How does a binder grip a surface that mixes greasy methionines, polar amides and positively charged side chains? Each calls for a different partner, and all the partners must fit at once. This site lies on a copper metallochaperone from Orrella dioscoreae, a bacterial analog of Cox17, and the binder is a nanobody.

Target sequence: MILRSIAAGLLGLALSTSALAADIAIDAPWVRASAPGQKNGAGYLAVTNTGQAPDRLLGISSAAAGRVELHTVVNEKGVASMRPVEAVDLAPGATVTMSPGGYHIMFLKLAEPFKQGATVAATLRFECAGEVPVNFEVKPATYTGTPAGNDAGKDAGHAGHGAHKH

Starting nanobody: EVQLVESGGGLVQPGGSLTLSCAASGFTFDFFDMAWYRQAPGKKRELVAYIESNGDTEYMKSVKGRFTISRDNAKNSVYLQMNSLRAEDTAVYYCAASNTYDGRLYWGQGTLVTVSS

This is the structural model for those sequences.
Amino acid sequence: MILRSIAAGLLGLALSTSALAADIAIDAPWVRASAPGQKNGAGYLAVTNTGQAPDRLLGISSAAAGRVELHTVVNEKGVASMRPVEAVDLAPGATVTMSPGGYHIMFLKLAEPFKQGATVAATLRFECAGEVPVNFEVKPATYTGTPAGNDAGKDAGHAGHGAHKH
Amino acid sequence: EVQLVESGGGLVQPGGSLTLSCAASGFTFDFFDMAWYRQAPGKKRELVAYIESNGDTEYMKSVKGRFTISRDNAKNSVYLQMNSLRAEDTAVYYCAASNTYDGRLYWGQGTLVTVSS
């Protein structure tokens, strides 16, 4: 039986999810759909180091954008500002969850707007695990990743701001 | 809260010029990319000019060479200098701010530009 030879399965190479050689698990990768002509986008995911040794996420690349950067948000006295980061440390067993108020991925100089329902392919680069492919799901422009997304999820009920435009 | 207020629209003859301005408030202007979009009657809103927080610019093909986008971070303002205006430039022009923290795009109310002989 060739199922296996399915080795095919091999592709599953293993690295389906467990990143067998990589000890990295990626969960819930998503980006927000873009407006026509929009030149930047933001992506989010959770990453877990399932291994026994420390690792670091060093960077990200994608053909969908001219430049992809890791950023974090610093809030000082109520003023939010964004800073690029060179690496995200991942202690053994740690999970880093990206969010608009924390670490996030900026896709800059987009080749095409992100269209809801599509996927955006990217590659995460780790110091120890190496390159890990990921496909971001393009969610609606109003998606926040969490319920009510910090209670500000009332994006005008999506009827524009007047909120009253039922 | 993000607020964008456009001004400078009006009626102008073909070949004329206008400068649109957009005053921004409610956010740290230096961290936003800014843009002008336009929407003609019956058409979809389209990007006209884009300026990144670092000053890099991009223009739609039909306006390149005629329009210039600029920003003044000290005044929290973005401008669109429109020269050699044509009838097909008639549209409502919208200032937009792209929040680089989360990729959202915020809009002004729009200012009407009419190019008519």

All structures and binding effects here are computed predictions, not laboratory measurements. Residues are numbered sequentially along each chain, without an antibody numbering scheme. Each candidate is built on and compared with the current lead, initially the starting nanobody, and mutations always belong to the binder.

What is the verdict on D102->A + L105->Y? In CDR3, the backbone of D102 hydrogen-bonds to target R32, and L105 rests against target Q38.

Unfavorable, with weaker predicted binding, so the starting design stays. The candidate has no reliable modelled placement. Losing a negative charge near an arginine may hurt, as may the bulkier tyrosine, but the two cannot be separated.

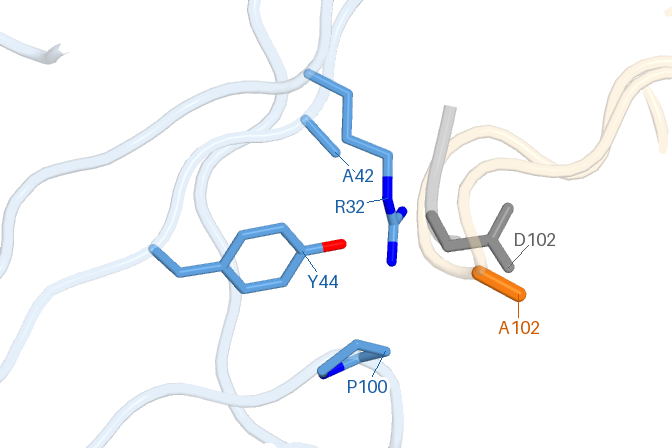
D102->A is shown with target R32, Y44 and P100, the old side chain in gray, the new in orange and target residues in blue. Each close-up shows one of several predicted models, with close polar atoms joined by dashes; the discussion ignores those that don't recur across predictions.

Which label fits Y50->D + L105->W: beneficial, detrimental or neutral? Y50 in CDR2 lies against target K39 and hydrogen-bonds to target N40, while L105 meets target Q38.

Detrimental, the prediction says, and the new contacts are uncertain. Aspartate may be too short to replace the tyrosine, or tryptophan too large for the leucine's space.

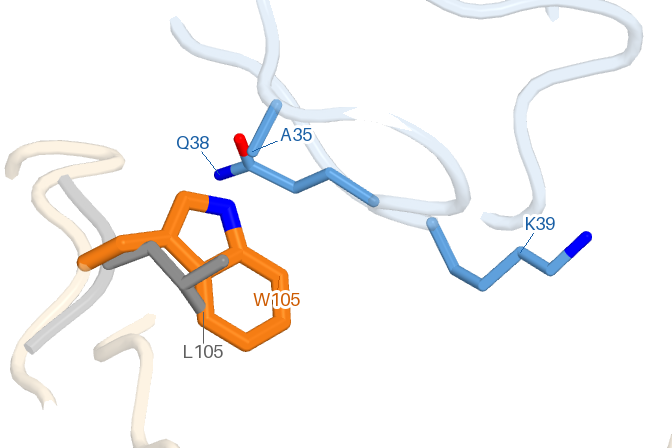
L105->W is overlaid on the earlier pose beside target A35, Q38 and K39.

Were the binder to carry E58->Y + G103->M, how would it fare? E58 in CDR2 forms a salt bridge with target K39, and G103 in CDR3 only grazes target Q38 and A42.

It is predicted to fare worse than the current lead. No dependable complex emerges, though tyrosine cannot keep the charge pair and methionine might crowd a spot suited to glycine.

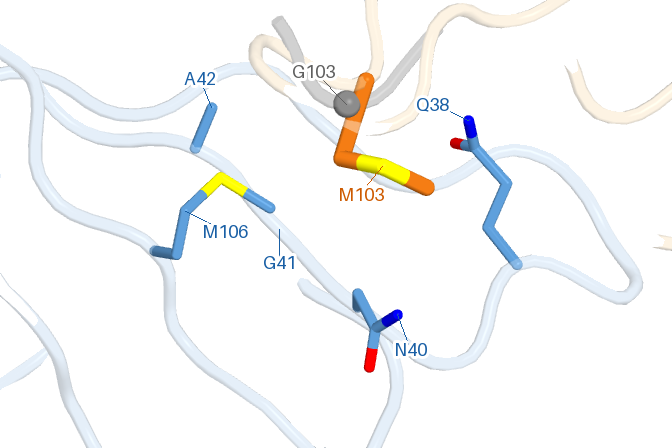
G103->M appears with target Q38, N40, A42 and M106.

What is the verdict on F31->Y + Y101->A? F31 in CDR1 touches target S81, and Y101 in CDR3 leans on target M82.

Favorable: predicted binding improves, and this becomes the current lead. Y31 keeps the contact with target S81. A101 touches target M82 and H104, and its backbone hydrogen-bonds to target Y44, although binder D56 loses its salt bridge to target K109. The smaller side chain may let CDR3 settle closer, but neither mutation is tested alone.

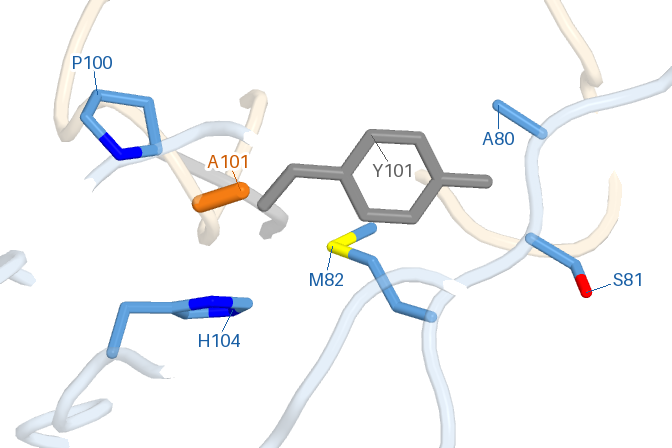
Y101->A is drawn among target S81, M82, P100 and H104.

Is D102->T + L105->I beneficial, detrimental or neutral? D102 now touches target P100 besides its backbone bond to target R32, and L105 contacts target A35 and Q38.

Strongly detrimental in the model, which cannot place this candidate with confidence. Both new residues branch next to the backbone, which might distort CDR3, and a negative charge near target R32 is again removed.

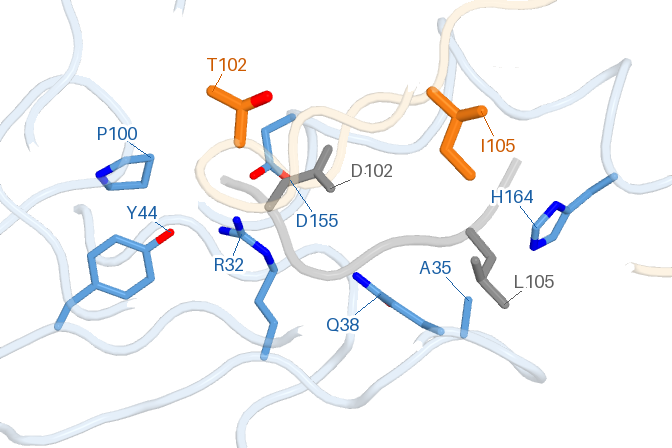
D102->T + L105->I is shown with target R32, A35, Q38 and P100.

How would a binder with D33->S + T100->W compare with the current lead? D33 in CDR1 hydrogen-bonds to target N40, and T100 in CDR3 sits against target M106.

It is expected to bind far more weakly, and its position is unresolved. Tryptophan may overfill the space beside the methionine, or serine may fall short of the asparagine.

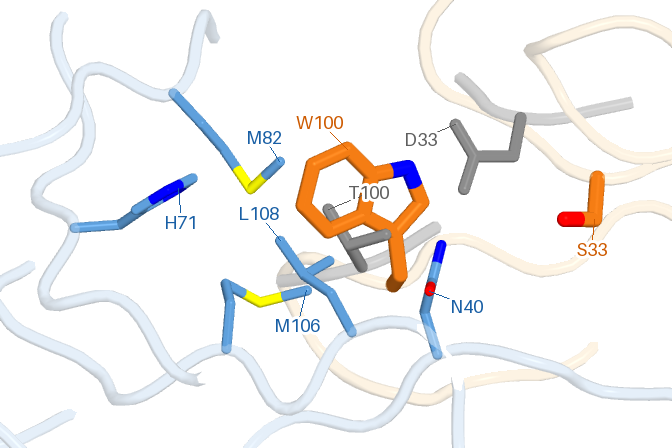
D33->S + T100->W appears with target N40, M82, M106 and L108.

What is the verdict on E58->I, which replaces the salt-bridge partner of target K39?

Neutral. Predicted binding is about the same, and the current lead stays. I58 lies against target K39, so contact with the lysine's hydrocarbon stem plausibly makes up for the lost charge pair.

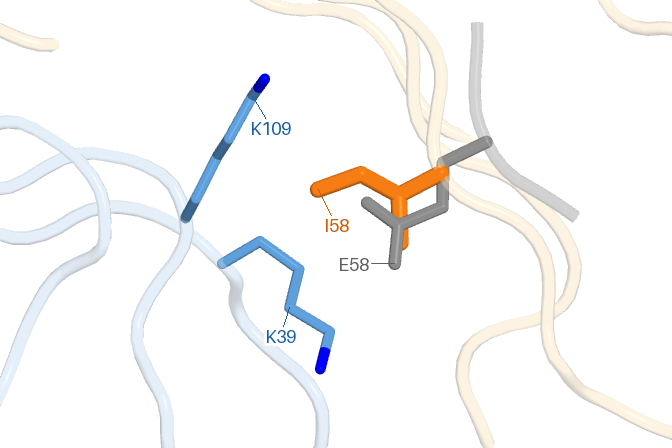
E58->I is drawn beside target K39 and K109.

Which label suits Y50->F + E58->L: beneficial, detrimental or neutral? Both original residues engage target K39, and Y50 also hydrogen-bonds to target N40.

Detrimental by a large predicted margin, with no trustworthy geometry. Since position 58 tolerates isoleucine, suspicion falls on the missing tyrosine hydroxyl. Leucine has a different shape, however, so it may share the blame.

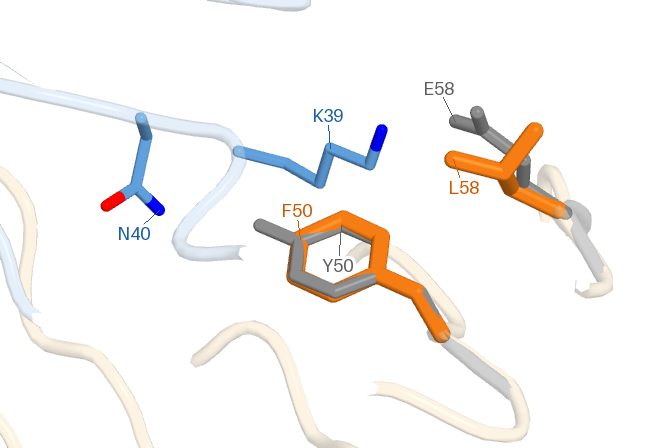
Y50->F + E58->L is superimposed on the earlier pose near target K39 and N40.

Were the binder to carry N54->D + R104->K, how would it fare? N54 in CDR2 has no lasting target contact, while R104 in CDR3 presses against the similarly charged target R32.

Better, by prediction, and it becomes the current lead. D54 forms a salt bridge with target K109, and K104 still touches target R32. The binder shifts: T28 pairs its backbone with target A80 and touches target S81, and F32 reaches target M82. Meanwhile Y31 leaves target S81, and D102 leaves target P100. Better charge matching may explain the gain, but the credit belongs to the pair.

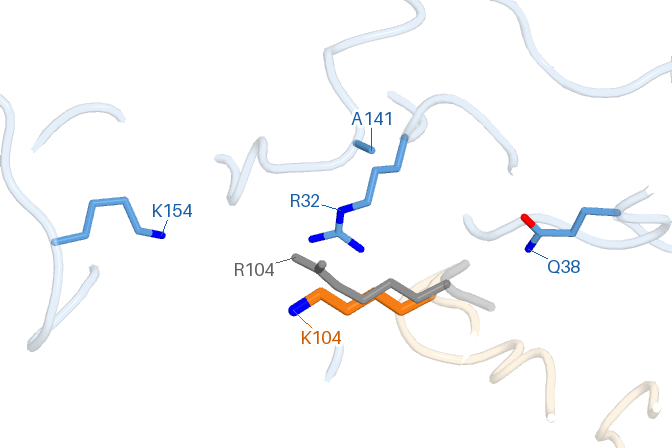
R104->K is shown with target R32 and Q38.

What is the verdict on F32->Y + T100->R? F32 in CDR1 contacts target M82, and T100 meets target N40 and M106.

Unfavorable, with weaker computed binding. Y32 makes no consistent contact, and binder T28 loses its hold on target A80 and S81. R100 touches target M106 and L108 but approaches target R67. Charge repulsion and a loosened CDR1 are both plausible costs.

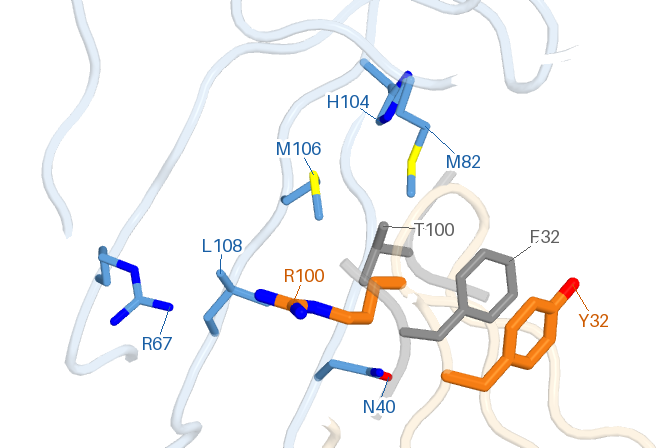
F32->Y + T100->R appears with target R67, M82, M106 and L108.

Is S98->G beneficial, detrimental or neutral? S98 in CDR3 hydrogen-bonds to target Q38 and N40, and its backbone also bonds to that asparagine.

Severely detrimental in the prediction, leaving no convincing arrangement of the complex. This lone mutation points to the serine itself. Glycine removes the hydroxyl and adds flexibility, which probably undoes the polar network.

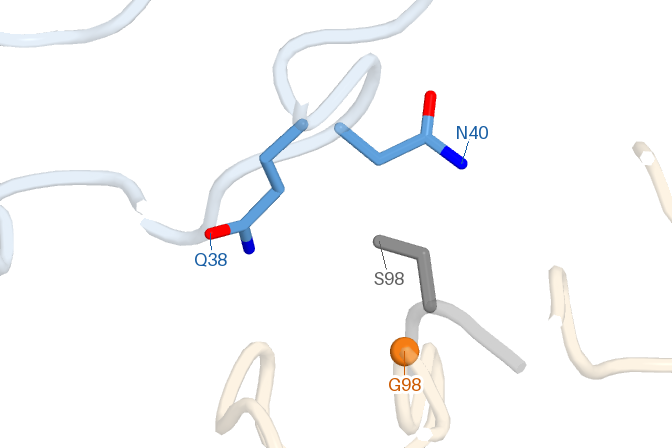
S98->G is drawn next to target Q38 and N40.

How would E52->L + S98->E fare against the current lead? E52 in CDR2 touches target K39 and forms a salt bridge with target K109, while S98 bonds to target Q38 and N40.

Far worse, the model suggests, without settling on a pose. Leucine cannot pair with a charge, and glutamate is probably too long for the serine's place.

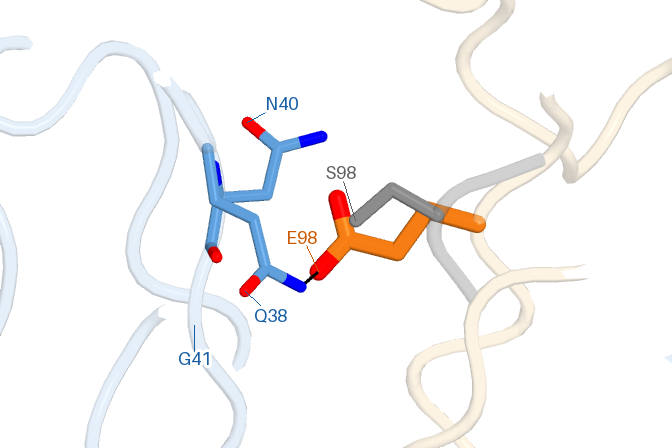
S98->E is shown beside target Q38, N40 and G41.

What is the verdict on G26->D + D33->S? In CDR1, G26 lightly brushes target V79 and A80, and D33 both touches and hydrogen-bonds to target N40.

Very unfavorable, with much weaker predicted binding and no reliable contacts to explain it. Serine at position 33 has now appeared in two poor candidates, which is suggestive, but each time it has a companion mutation.

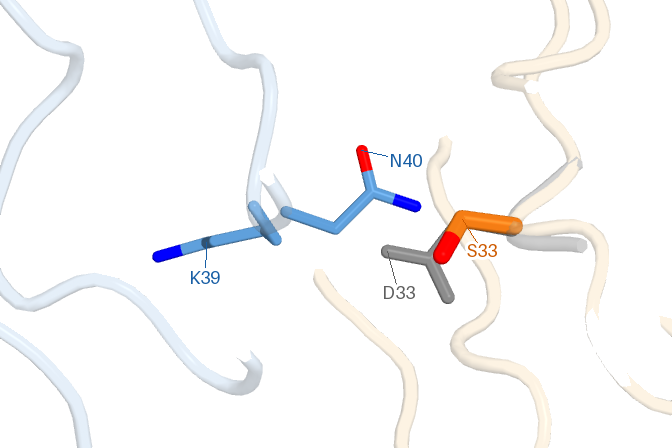
D33->S is laid over the earlier pose near target K39 and N40.

Which label describes E52->L + N99->D: beneficial, detrimental or neutral? E52 engages target K39 and K109, whereas N99 in CDR3 hardly reaches target M82.

Detrimental, with a large computed loss and an uncertain placement. Removing the E52 salt bridge is a reasonable suspect, though a new charge near the methionine could also be costly.

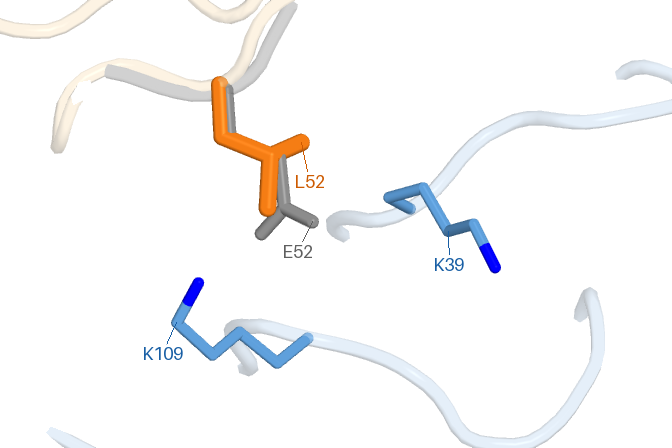
E52->L is overlaid on the earlier pose with target K39 and K109.

Were the binder to carry T100->P, how would it fare? The threonine rests against target N40 and M106.

Far better in the prediction, making this the current lead. Binder P100 keeps both contacts and adds target M82. Binder F27 gains contact with target V73, A80 and S81, while D33 loses its hydrogen bond to target N40. Proline's compact nonpolar ring probably suits the methionines, and its rigidity may hold CDR3 in a shape that fits.

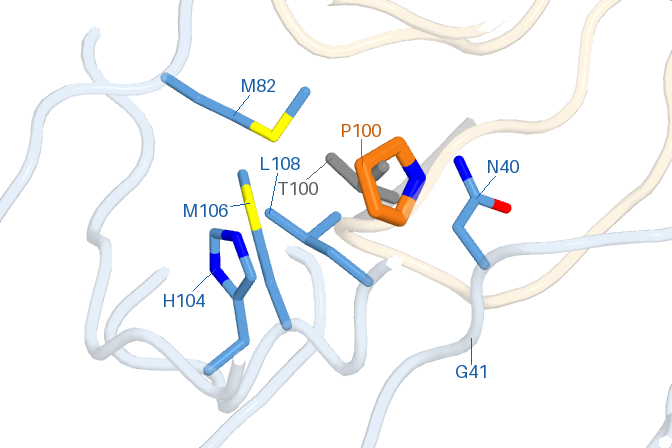
T100->P appears among target N40, M82, H104 and M106.

What is the verdict on G103->Y? The glycine's backbone now hydrogen-bonds to target Q38.

Highly unfavorable: predicted binding falls sharply, and the candidate cannot be placed reliably. There may be no room for a ring, or the loop may need backbone angles that only glycine adopts easily. Either reading fits the earlier candidate with methionine here.

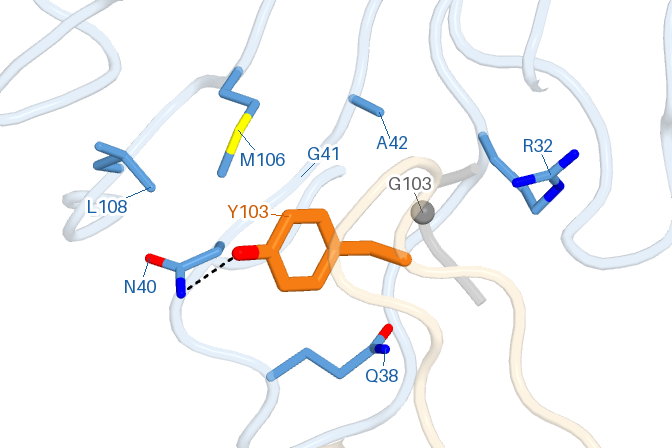
G103->Y is drawn with target R32, Q38, N40 and A42.

Is F27->N + D33->Q beneficial, detrimental or neutral? F27 in CDR1 spreads across target V73, A80, S81 and M82, and D33 touches target N40.

Markedly detrimental, as modelled, with the new interface undetermined. A small polar asparagine is probably a poor substitute for a ring on this largely nonpolar patch, although the longer glutamine may contribute.

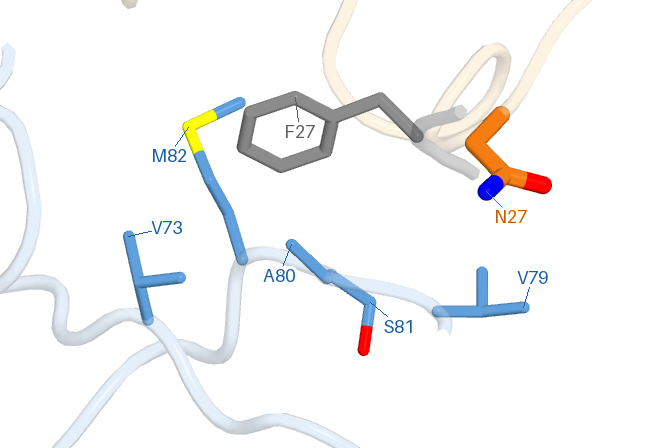
F27->N is shown with target V73, A80, S81 and M82.

How would the binder fare with E58->T + A101->P? E58 pairs with target K39, while A101 touches target M82 and H104 and bonds through its backbone to target Y44.

It is predicted to fare far worse than the current lead. T58 scarcely reaches target K39. P101 touches target V73 and M82 but lacks the bond to target Y44, and binder G26 and T28 lose their backbone bonds to target A80. Binder D33 regains its hydrogen bond to target N40. Proline has no backbone NH and restricts the loop, which may explain the disruption, but its effect is not isolated.

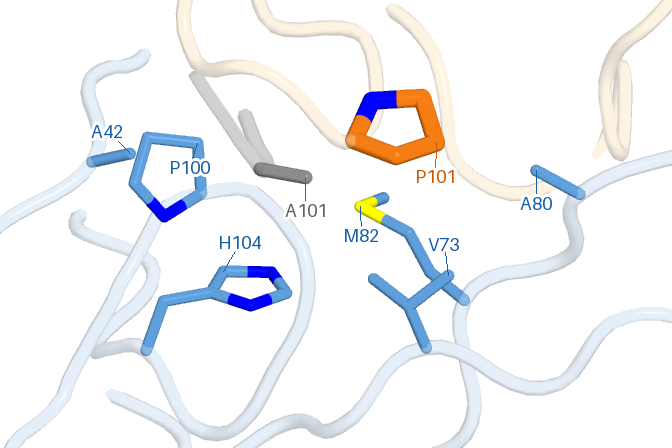
A101->P appears with target V73, A80, M82 and H104.

The best design overall carries F31->Y + N54->D + T100->P + Y101->A + R104->K. Its interface is modelled with confidence, and it is predicted to bind far better than the start.

Its sequence is: EVQLVESGGGLVQPGGSLTLSCAASGFTFDYFDMAWYRQAPGKKRELVAYIESDGDTEYMKSVKGRFTISRDNAKNSVYLQMNSLRAEDTAVYYCAASNPADGKLYWGQGTLVTVSS

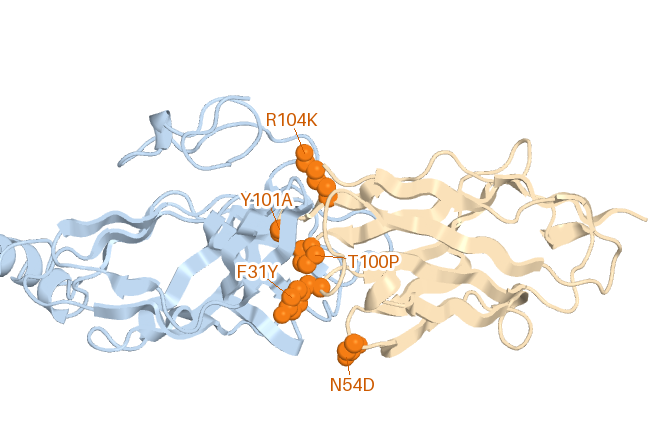
The whole final complex shows the target in pale blue and the binder in pale orange, with side chains that differ from the start as orange spheres.

What, then, does this target want? Around target M82 and M106, the predictions favor compact nonpolar residues in CDR3, most clearly proline at binder position 100, with alanine beside it at 101. The CDR1 aromatics F27, Y31 and F32 also gather on target M82, while the backbones of binder G26 and T28 bond to target A80.

For target Q38, K39 and N40, the favored partners are serine at binder position 98, glycine at 103 and probably tyrosine at 50. Acidic residues at binder positions 52, 54 and 56 meet target K109, and position 58 accepts either glutamate or isoleucine against target K39.

The predictions argue most directly against removing the serine at 98 or adding bulk at 103. Less certainly, because the evidence comes from paired mutations, they discourage large or positive residues at 100, proline at 101, and replacing binder F27, D33, Y50, E52, D102 or L105.